# Shaping a minibinder for 3-hydroxyacyl-ACP dehydratase

On 3-hydroxyacyl-ACP dehydratase from Bacteroidota, the binder covers a stretch of strand, an adjacent helix and nearby loops. This surface is largely hydrophobic, with a few charged side chains. Every structure and outcome here comes from computer modelling, with nothing measured.

Target sequence: MKCPVSGDELLQLIPQRPPFVMIDTLLSAGGNSAETSLTITEDNLFLEKGMFREPGLIENIAQSAAAMNGFSEHSTGGEAKVGFIAGIKDLKIYKLPILGQTISTRIDFMDQVLEFQIVRGRIFDNNDIFAECEMKIFIKNN

Starting 73-residue binder: MKKYLLTIIYKDEDGEYQFVAFNVDEEDVEQAEKFRMAFMKGDLEEEEEFLPEFVKEVVGVENIVYVRLYEIN

Co-folded model of the target and the binder:
């Protein structure tokens, strides 16, 4: 599997399923980082009055981190693991993307303590920043 | 026995985003799910009857920006 990853191959990397998928493409992954993209369409679950709302931004970061982890797992013959948001720190939401806009999300791995992964997420389009946070993700191991 | 976690992000009075999580017993799962669905529909103000008391005591319903219910066991 080789970046960029989209469509059905992307769904192999994350546990979320339509209509709750908030990423379109894994553009790159590796070196403890990843980048995704999403185009805001009329059928997006978190579109309200032409704006991609806060829960969508939060899911986009979480699902981008899930895609990073899923790509790594898939490369070693493993399967995507279930996880959930276990904490958020320094969340800033500067502005909301609008219908028709394509946003990019950069995930940087920060640390791991037991089952808790700490990442930094930033959502942007060129020089426009929409949101950023540090996110703690619990990753369920079987 | 199944265990659940209700996670909420809200904007506090100072404009800062706060994360809270609640353990949800099986007896409260139906109410927690109704709350999550009301959030998704934008009905929280009109659907106060679905709001769990343990949420009201910690988090005002205004300015909630994220709600998820996870089965964790």
């Amino acid at each position: 599997m080789k970046c960029p990853v989209s469509g059905d191959e992307l769904l192999q990397l994350i546990p979320q399923r339509p209509p709750f998928v908030m990423i379109d493409t894994l553009l790159s992954a590796g070196g403890n980082s990843a980048e995704t993209s999403l185009t805001i369409t009329e059928d997006n679950l978190f579109l309200e009055k032409g704006m991609f709302r806060e829960p969508g931004l939060i899911e986009n970061i979480a699902q981008s981190a899930a895609a990073m982890n899923g790509f790594s797992e898939h490369s070693t013959g493993g399967e995507a693991k279930v996880g959930f948001i276990a904490g958020i720190k320094d969340l800033k939401i500067y502005k909301l993307p609008i219908l028709g806009q394509t946003i990019s999300t950069r995930i940087d791995f920060m640390d791991q303590v037991l089952e808790f992964q700490i990442v930094r997420g930033r959502i942007f389009d060129n020089n426009d920043i929409f949101a950023e946070c540090e996110m703690k993700i619990f990753i369920k191991n079987n | 026995m199944k265990k659940y976690l209700l996670t909420i992000i809200y904007k506090d009075e100072d404009g800062e985003y706060q994360f809270v999580a609640f353990n949800v017993d099986e007896e409260d799962v139906e109410q927690a799910e109704k709350f999550r669905m009301a959030f998704m529909k934008g009905d929280l103000e009109e659907e106060e009857e679905f709001l769990p008391e343990f949420v009201k005591e910690v988090v005002g319903v205004e300015n909630i920006v994220y709600v998820r219910l996870y089965e964790i066991n």

Each mutant is built on and compared with the reference, the best design so far. Swapped residues belong to the binder, and the residues they contact belong to the target.

## 1. Y17F, V65F and Y66L

Tyr17 packs against Leu91 and Ile93, and Val65 against Glu54. Tyr66 contacts Pro55, Ile58 and Ile85 and hydrogen-bonds to Glu59. The mutant ranks far worse. With no reliable pose, we cannot tell which swap matters.

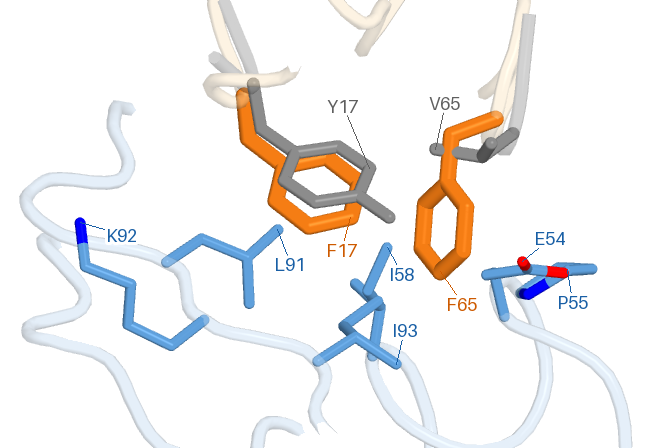
Y17F and V65F overlaid on the reference pose near Glu54, Leu91 and Ile93, with old side chains gray, new ones orange and target residues blue. Here and below, any dashes link polar atoms that lie close in one sampled model; some don't hold up in repeat predictions, and the text doesn't count them.

## 2. Y66L

Now only Tyr66 changes, at its site among Pro55, Ile58, Glu59 and Ile85. This is predicted to impair binding severely. The pose is again uncertain; leucine has neither a ring nor a hydroxyl, so it probably cannot replace tyrosine's packing and hydrogen bond.

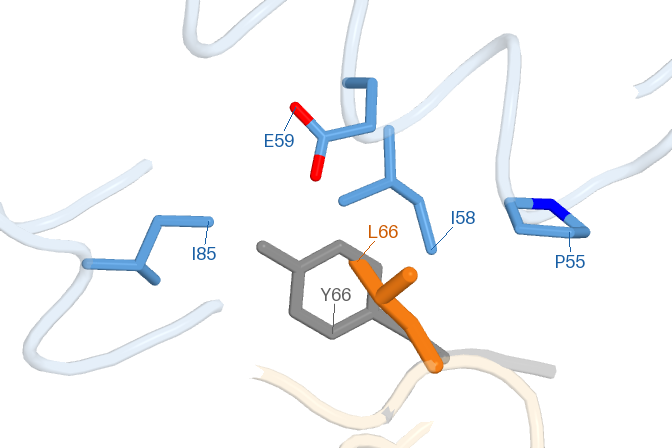
Y66L with target Pro55, Ile58, Glu59 and Ile85.

## 3. K3E, I9V and Y70E

Lys3 has no steady contact, Ile9 packs against Ile58 and Ile88, and Tyr70 lies on Phe84. The mutant ranks better and becomes the reference.

Glu3 stays out of contact and Val9 keeps only Ile58. Glu70 retains Phe84 and hydrogen-bonds to the Ile85 backbone, while binder Phe19 gains Ile88 and binder Arg68 gains Ile85. A closer fit along the target strand may explain the gain, though no single swap can be credited.

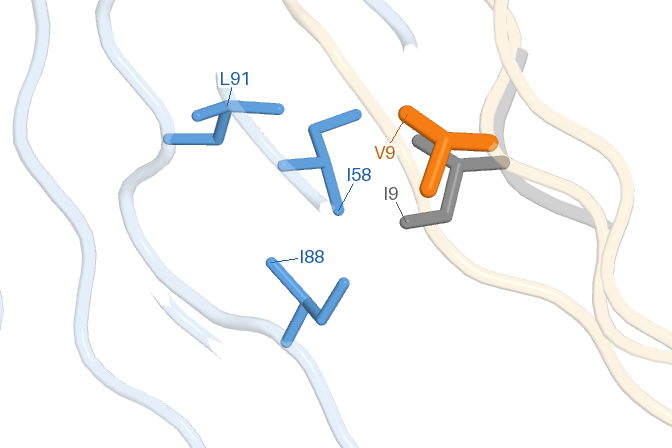
I9V with target Ile58, Ile88 and Leu91.

## 4. V59A

The binder's Val59 sits in a loop without a steady target contact. Shortening it ranks worse. Ala59 also makes none, but binder Arg68 and Glu70 lose their links to Ile85, suggesting an indirect effect through the binder's fold.

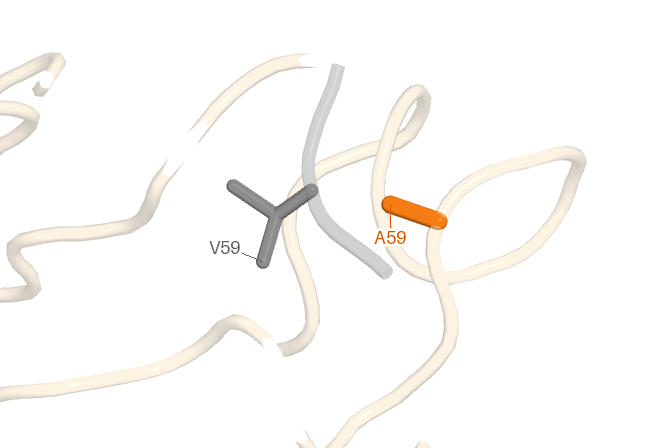
V59A, with the old binder overlaid on the new pose and no target residue close enough to draw.

## 5. T7S

Thr7, in the first strand, only grazes Ile85. Removing its methyl group is predicted to improve binding, and this mutant becomes the reference. Ser7 still just grazes Ile85, and binder Tyr66 stops packing there, so the contacts do not explain the gain.

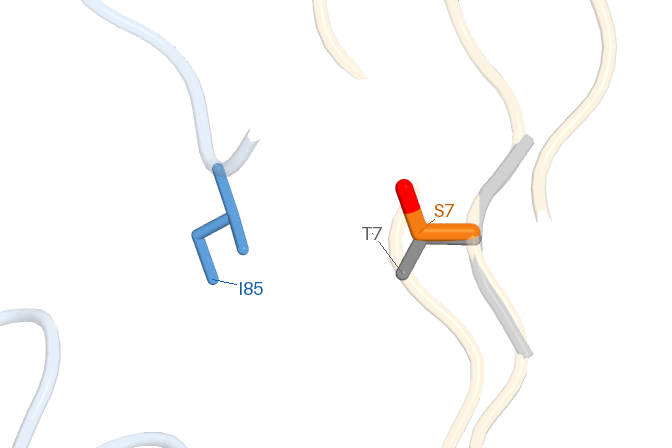
T7S beside target Ile85.

## 6. R68H

Arg68, in the third strand, forms a salt bridge with Glu59 and packs against Ile85. Histidine ranks worse. It scarcely reaches Glu59, and binder Glu70 loses its backbone hydrogen bond. Histidine is probably too short and too seldom charged for this site.

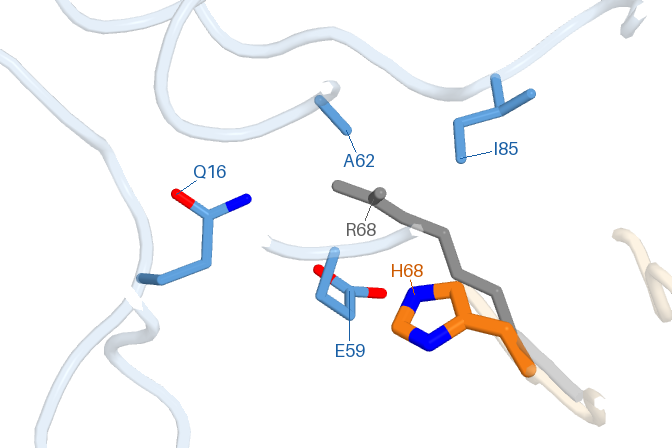
R68H with target Gln16, Glu59, Ala62 and Ile85.

## 7. S7E, E16D and I72L

Ser7 brushes Ile85 and loop residue Ile72 packs on Phe84. Glu16, initially salt-bridged to Lys92, now only skims it. Together the swaps are predicted to impair binding greatly.

Asp16 and Leu72 make similar contacts, while Glu7 brushes Phe84, Ile85 and Ala86. Binder Tyr66 regains Ile85, but Arg68 and Glu70 lose their links to it. A carboxylate at position 7 may suit this nonpolar patch poorly, although that swap is not isolated.

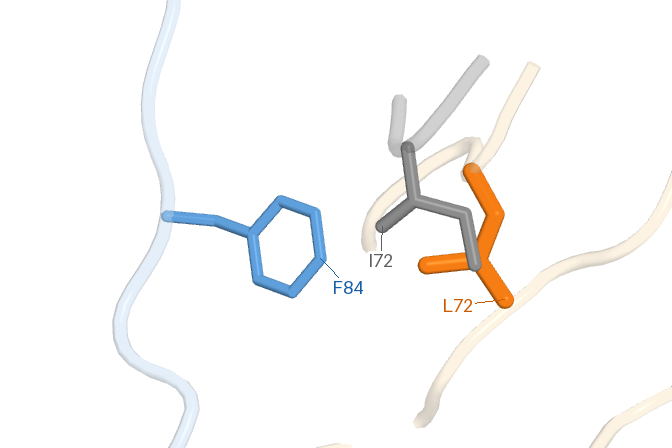
I72L beside target Phe84.

## 8. M40L, Y66R and R68L

Met40, on the first helix, packs against Leu45 and Phe46, while Tyr66 and Arg68 both engage Glu59. This combination ranks far worse and yields no trustworthy pose. Losing both the ring and the existing salt bridge is a plausible cause.

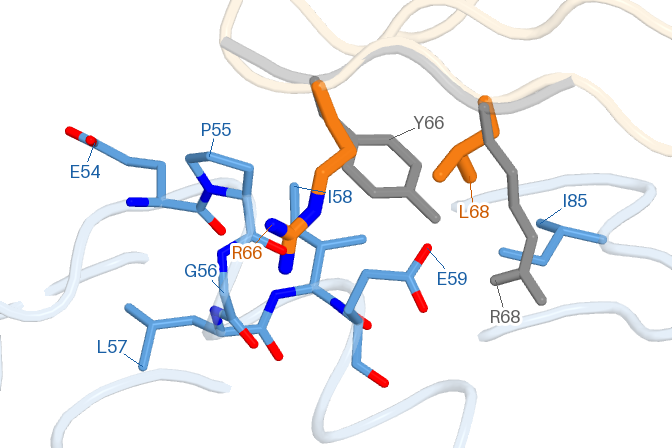
Y66R and R68L overlaid on the reference pose near target Pro55, Ile58, Glu59 and Ile85.

## 9. E16K, E33K and R68K

Glu16 skims Lys92, Glu33 has no steady contact, and Arg68 spans Glu59 and Ile85. The mutant ranks worse. Lys16 and Lys33 make no lasting contact; Lys68 keeps the salt bridge but misses Ile85. Charge alone may not replace arginine, though the other swaps could contribute.

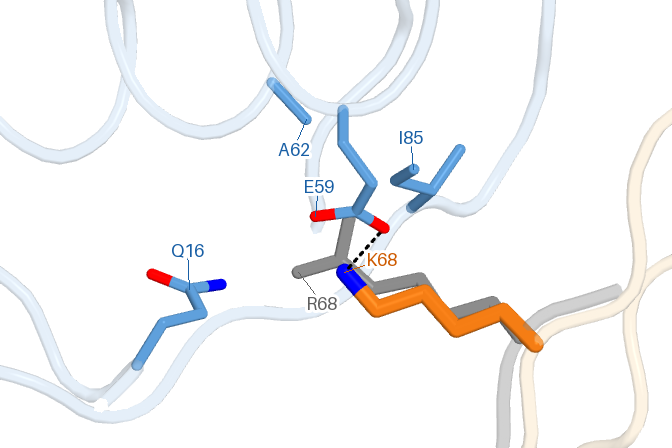
R68K with target Gln16, Glu59, Ala62 and Ile85.

## 10. E70Y

Glu70 packs on Phe84 and hydrogen-bonds to the Ile85 backbone. Restoring tyrosine is predicted to impair binding. Tyr70 makes both contacts too, but Ile85 now packs with binder Tyr66 instead of Arg68. Glutamate's advantage may lie in positioning that neighbouring arginine.

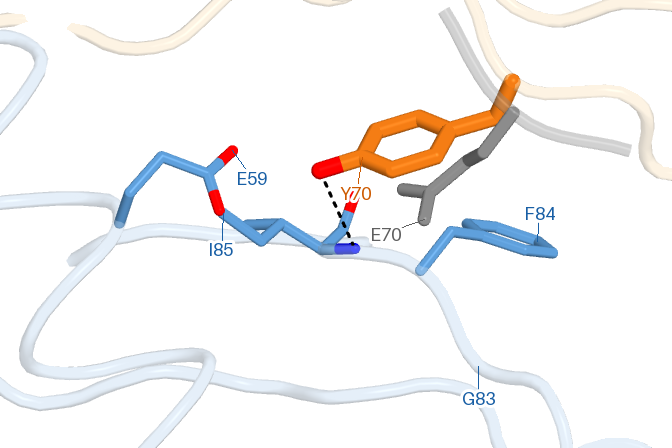
E70Y with target Glu59, Gly83, Phe84 and Ile85.

## 11. V9W

Val9, in the first strand, rests against Ile58. With tryptophan there, the design ranks worse. Trp9 also reaches Ile85 and Ile88, and binder Tyr17 and Tyr66 gain Glu54 and Phe46 respectively, but binder Phe39 leaves Pro55. The bulky ring probably shifts the whole fit.

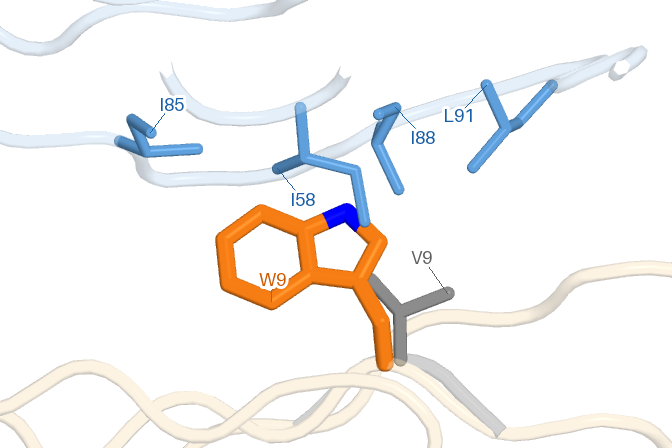
V9W with target Ile58, Ile85, Ile88 and Leu91.

## 12. V65M

Val65, in the third strand, packs against Glu54. Methionine ranks worse. It keeps that contact and adds none, leaving the cause unclear; valine's branched side chain may support the strand better.

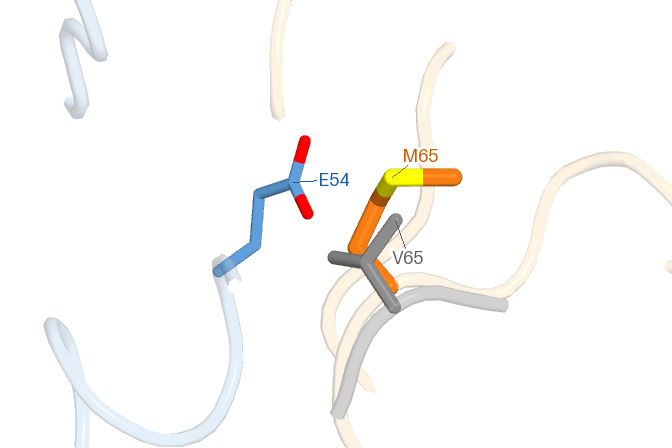
V65M beside target Glu54.

## 13. V65A

The same valine, lying against Glu54, now becomes alanine. The swap is predicted to impair binding. Ala65 only brushes Glu54 and Pro55, and binder Met40 loses Leu45. With both a longer and a shorter residue behind it, valine seems well sized here.

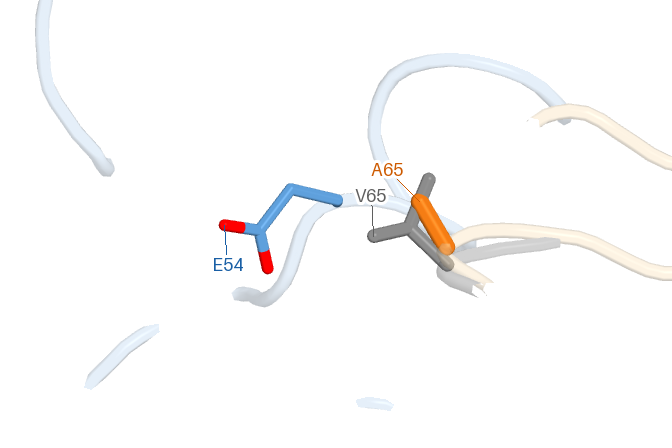
V65A beside target Glu54.

## 14. E16D, Y66A and R68Q

Glu16 skims Lys92, Tyr66 covers Pro55, Ile58 and Glu59, and Arg68 contacts Glu59 and Ile85. The mutant ranks far worse.

Asp16 still skims Lys92, Ala66 keeps only Pro55, and Gln68 offers Glu59 a hydrogen bond in place of a salt bridge. Binder Glu70 loses its backbone bond. The thinner contact with the target helix probably explains much of the drop.

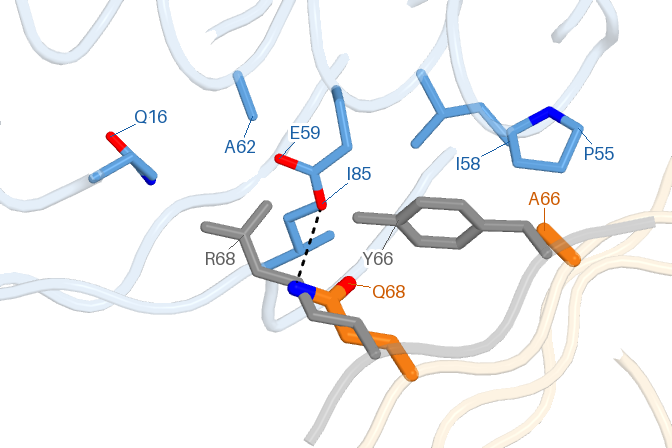
Y66A and R68Q with target Pro55, Ile58, Glu59 and Ile85.

## 15. E16D

Glu16, lightly touching Lys92, is now shortened by itself. The ranking is essentially unchanged, and the reference stays. Asp16 has no steady contact, so this pairing appears dispensable. The drops in mutants 7 and 14 therefore likely come from their other swaps.

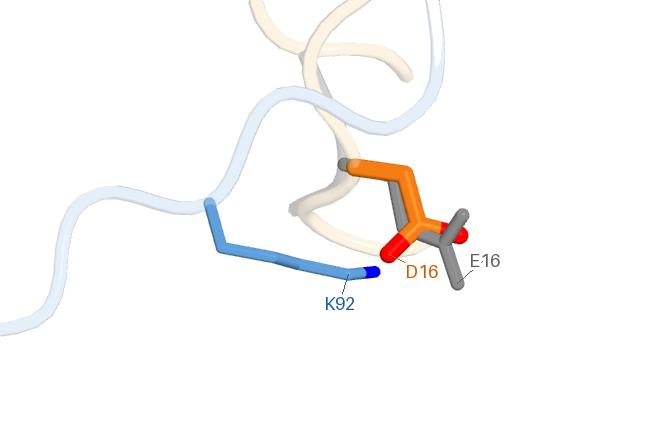
E16D near target Lys92.

## 16. Y66M, E70R and I72N

Tyr66 sits on the target helix, Glu70 and Ile72 pack on Phe84, and Glu70 also bonds to the Ile85 backbone. A large impairment of binding is predicted. No dependable pose emerges, so blame cannot be divided, but the result matches every other replacement of Tyr66.

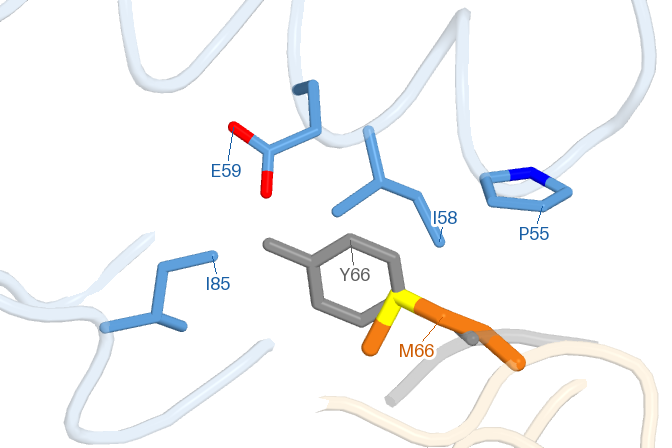
Y66M with target Pro55, Ile58, Glu59 and Ile85.

## 17. E3K, V9I and E70Y

Glu3 has no steady contact, Val9 touches Ile58, and Glu70 engages Phe84 and Ile85. Returning all three to their starting residues ranks worse.

Ile9 regains Ile88 while binder Phe19 loses it. Tyr70 keeps the glutamate's contacts, but binder Tyr66 again replaces Arg68 on Ile85. As in mutant 10, position 70 could account for the decline.

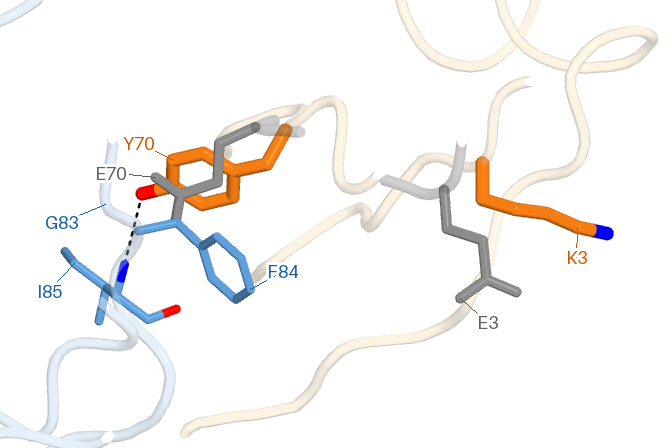
E70Y and E3K, with target Gly83, Phe84 and Ile85.

## 18. F19P

Phe19, in the second strand, lies across Ile85, Ala86, Gly87 and Ile88. Proline ranks far worse, retaining only a faint touch on Ile88. Small alanine and glycine residues likely leave room for a flat ring, and proline may also distort the binder's strand.

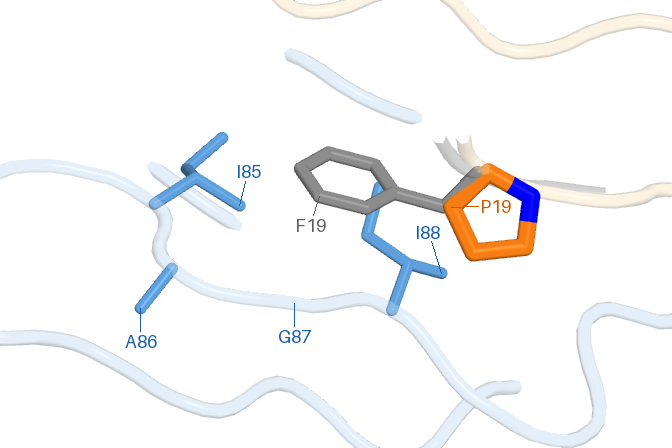
F19P with target Ile85, Ala86, Gly87 and Ile88.

## 19. M40L, F50V and N63D

Met40 packs against Leu45 and Phe46; Phe50 and Asn63 have no steady target contact. These swaps are predicted to impair binding.

Leu40 keeps only Phe46, and Val50 and Asp63 stay out of contact. Binder Tyr66 regains Ile85, but Leu5 leaves Phe84 and Glu70 loses its backbone bond. Leucine's shorter reach or a change within the fold could be responsible.

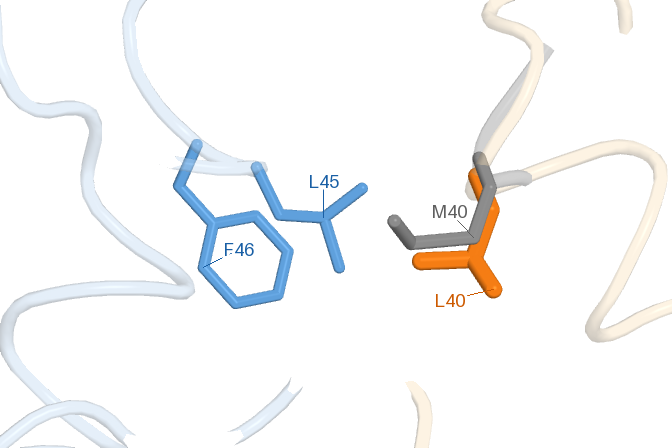
M40L with target Leu45 and Phe46.

## The resulting design

The best design is mutant 5, carrying K3E, T7S, I9V and Y70E. It ranks better than the start, and its interface is predicted with confidence.

Final sequence: MKEYLLSIVYKDEDGEYQFVAFNVDEEDVEQAEKFRMAFMKGDLEEEEEFLPEFVKEVVGVENIVYVRLEEIN

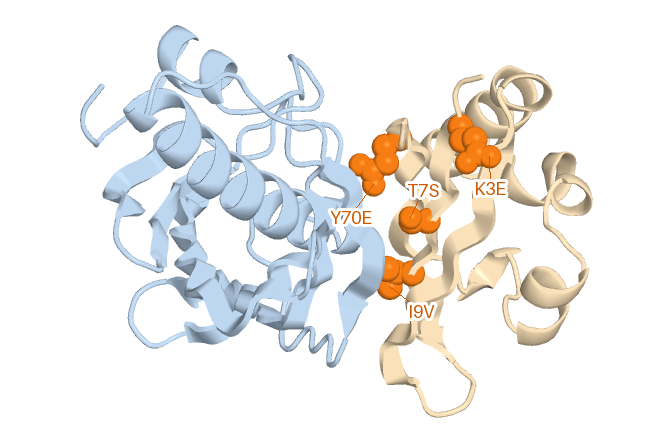
The final complex, with the target pale blue, the binder pale orange and the changed side chains as orange spheres.

## What this target wants

The predictions favor two aromatic anchors on the binder: Tyr66, packing on target Pro55 and Ile58 while hydrogen-bonding to Glu59, and Phe19, covering target Ile85 through Ile88. They also favor long, positive Arg68 spanning target Glu59 and Ile85, with glutamate over tyrosine at binder position 70.

Modest side chains are preferred nearby: serine at binder position 7 and valine at 9 and 65. Binder Leu5, Tyr17, Phe39, Met40 and Ile72 supply the surrounding hydrophobic packing, though none is tested alone.

The modelling argues against replacing either anchor, shortening Arg68, adding a bulky ring at position 9 or trimming the binder's Val59, even though that residue makes no steady contact with the target.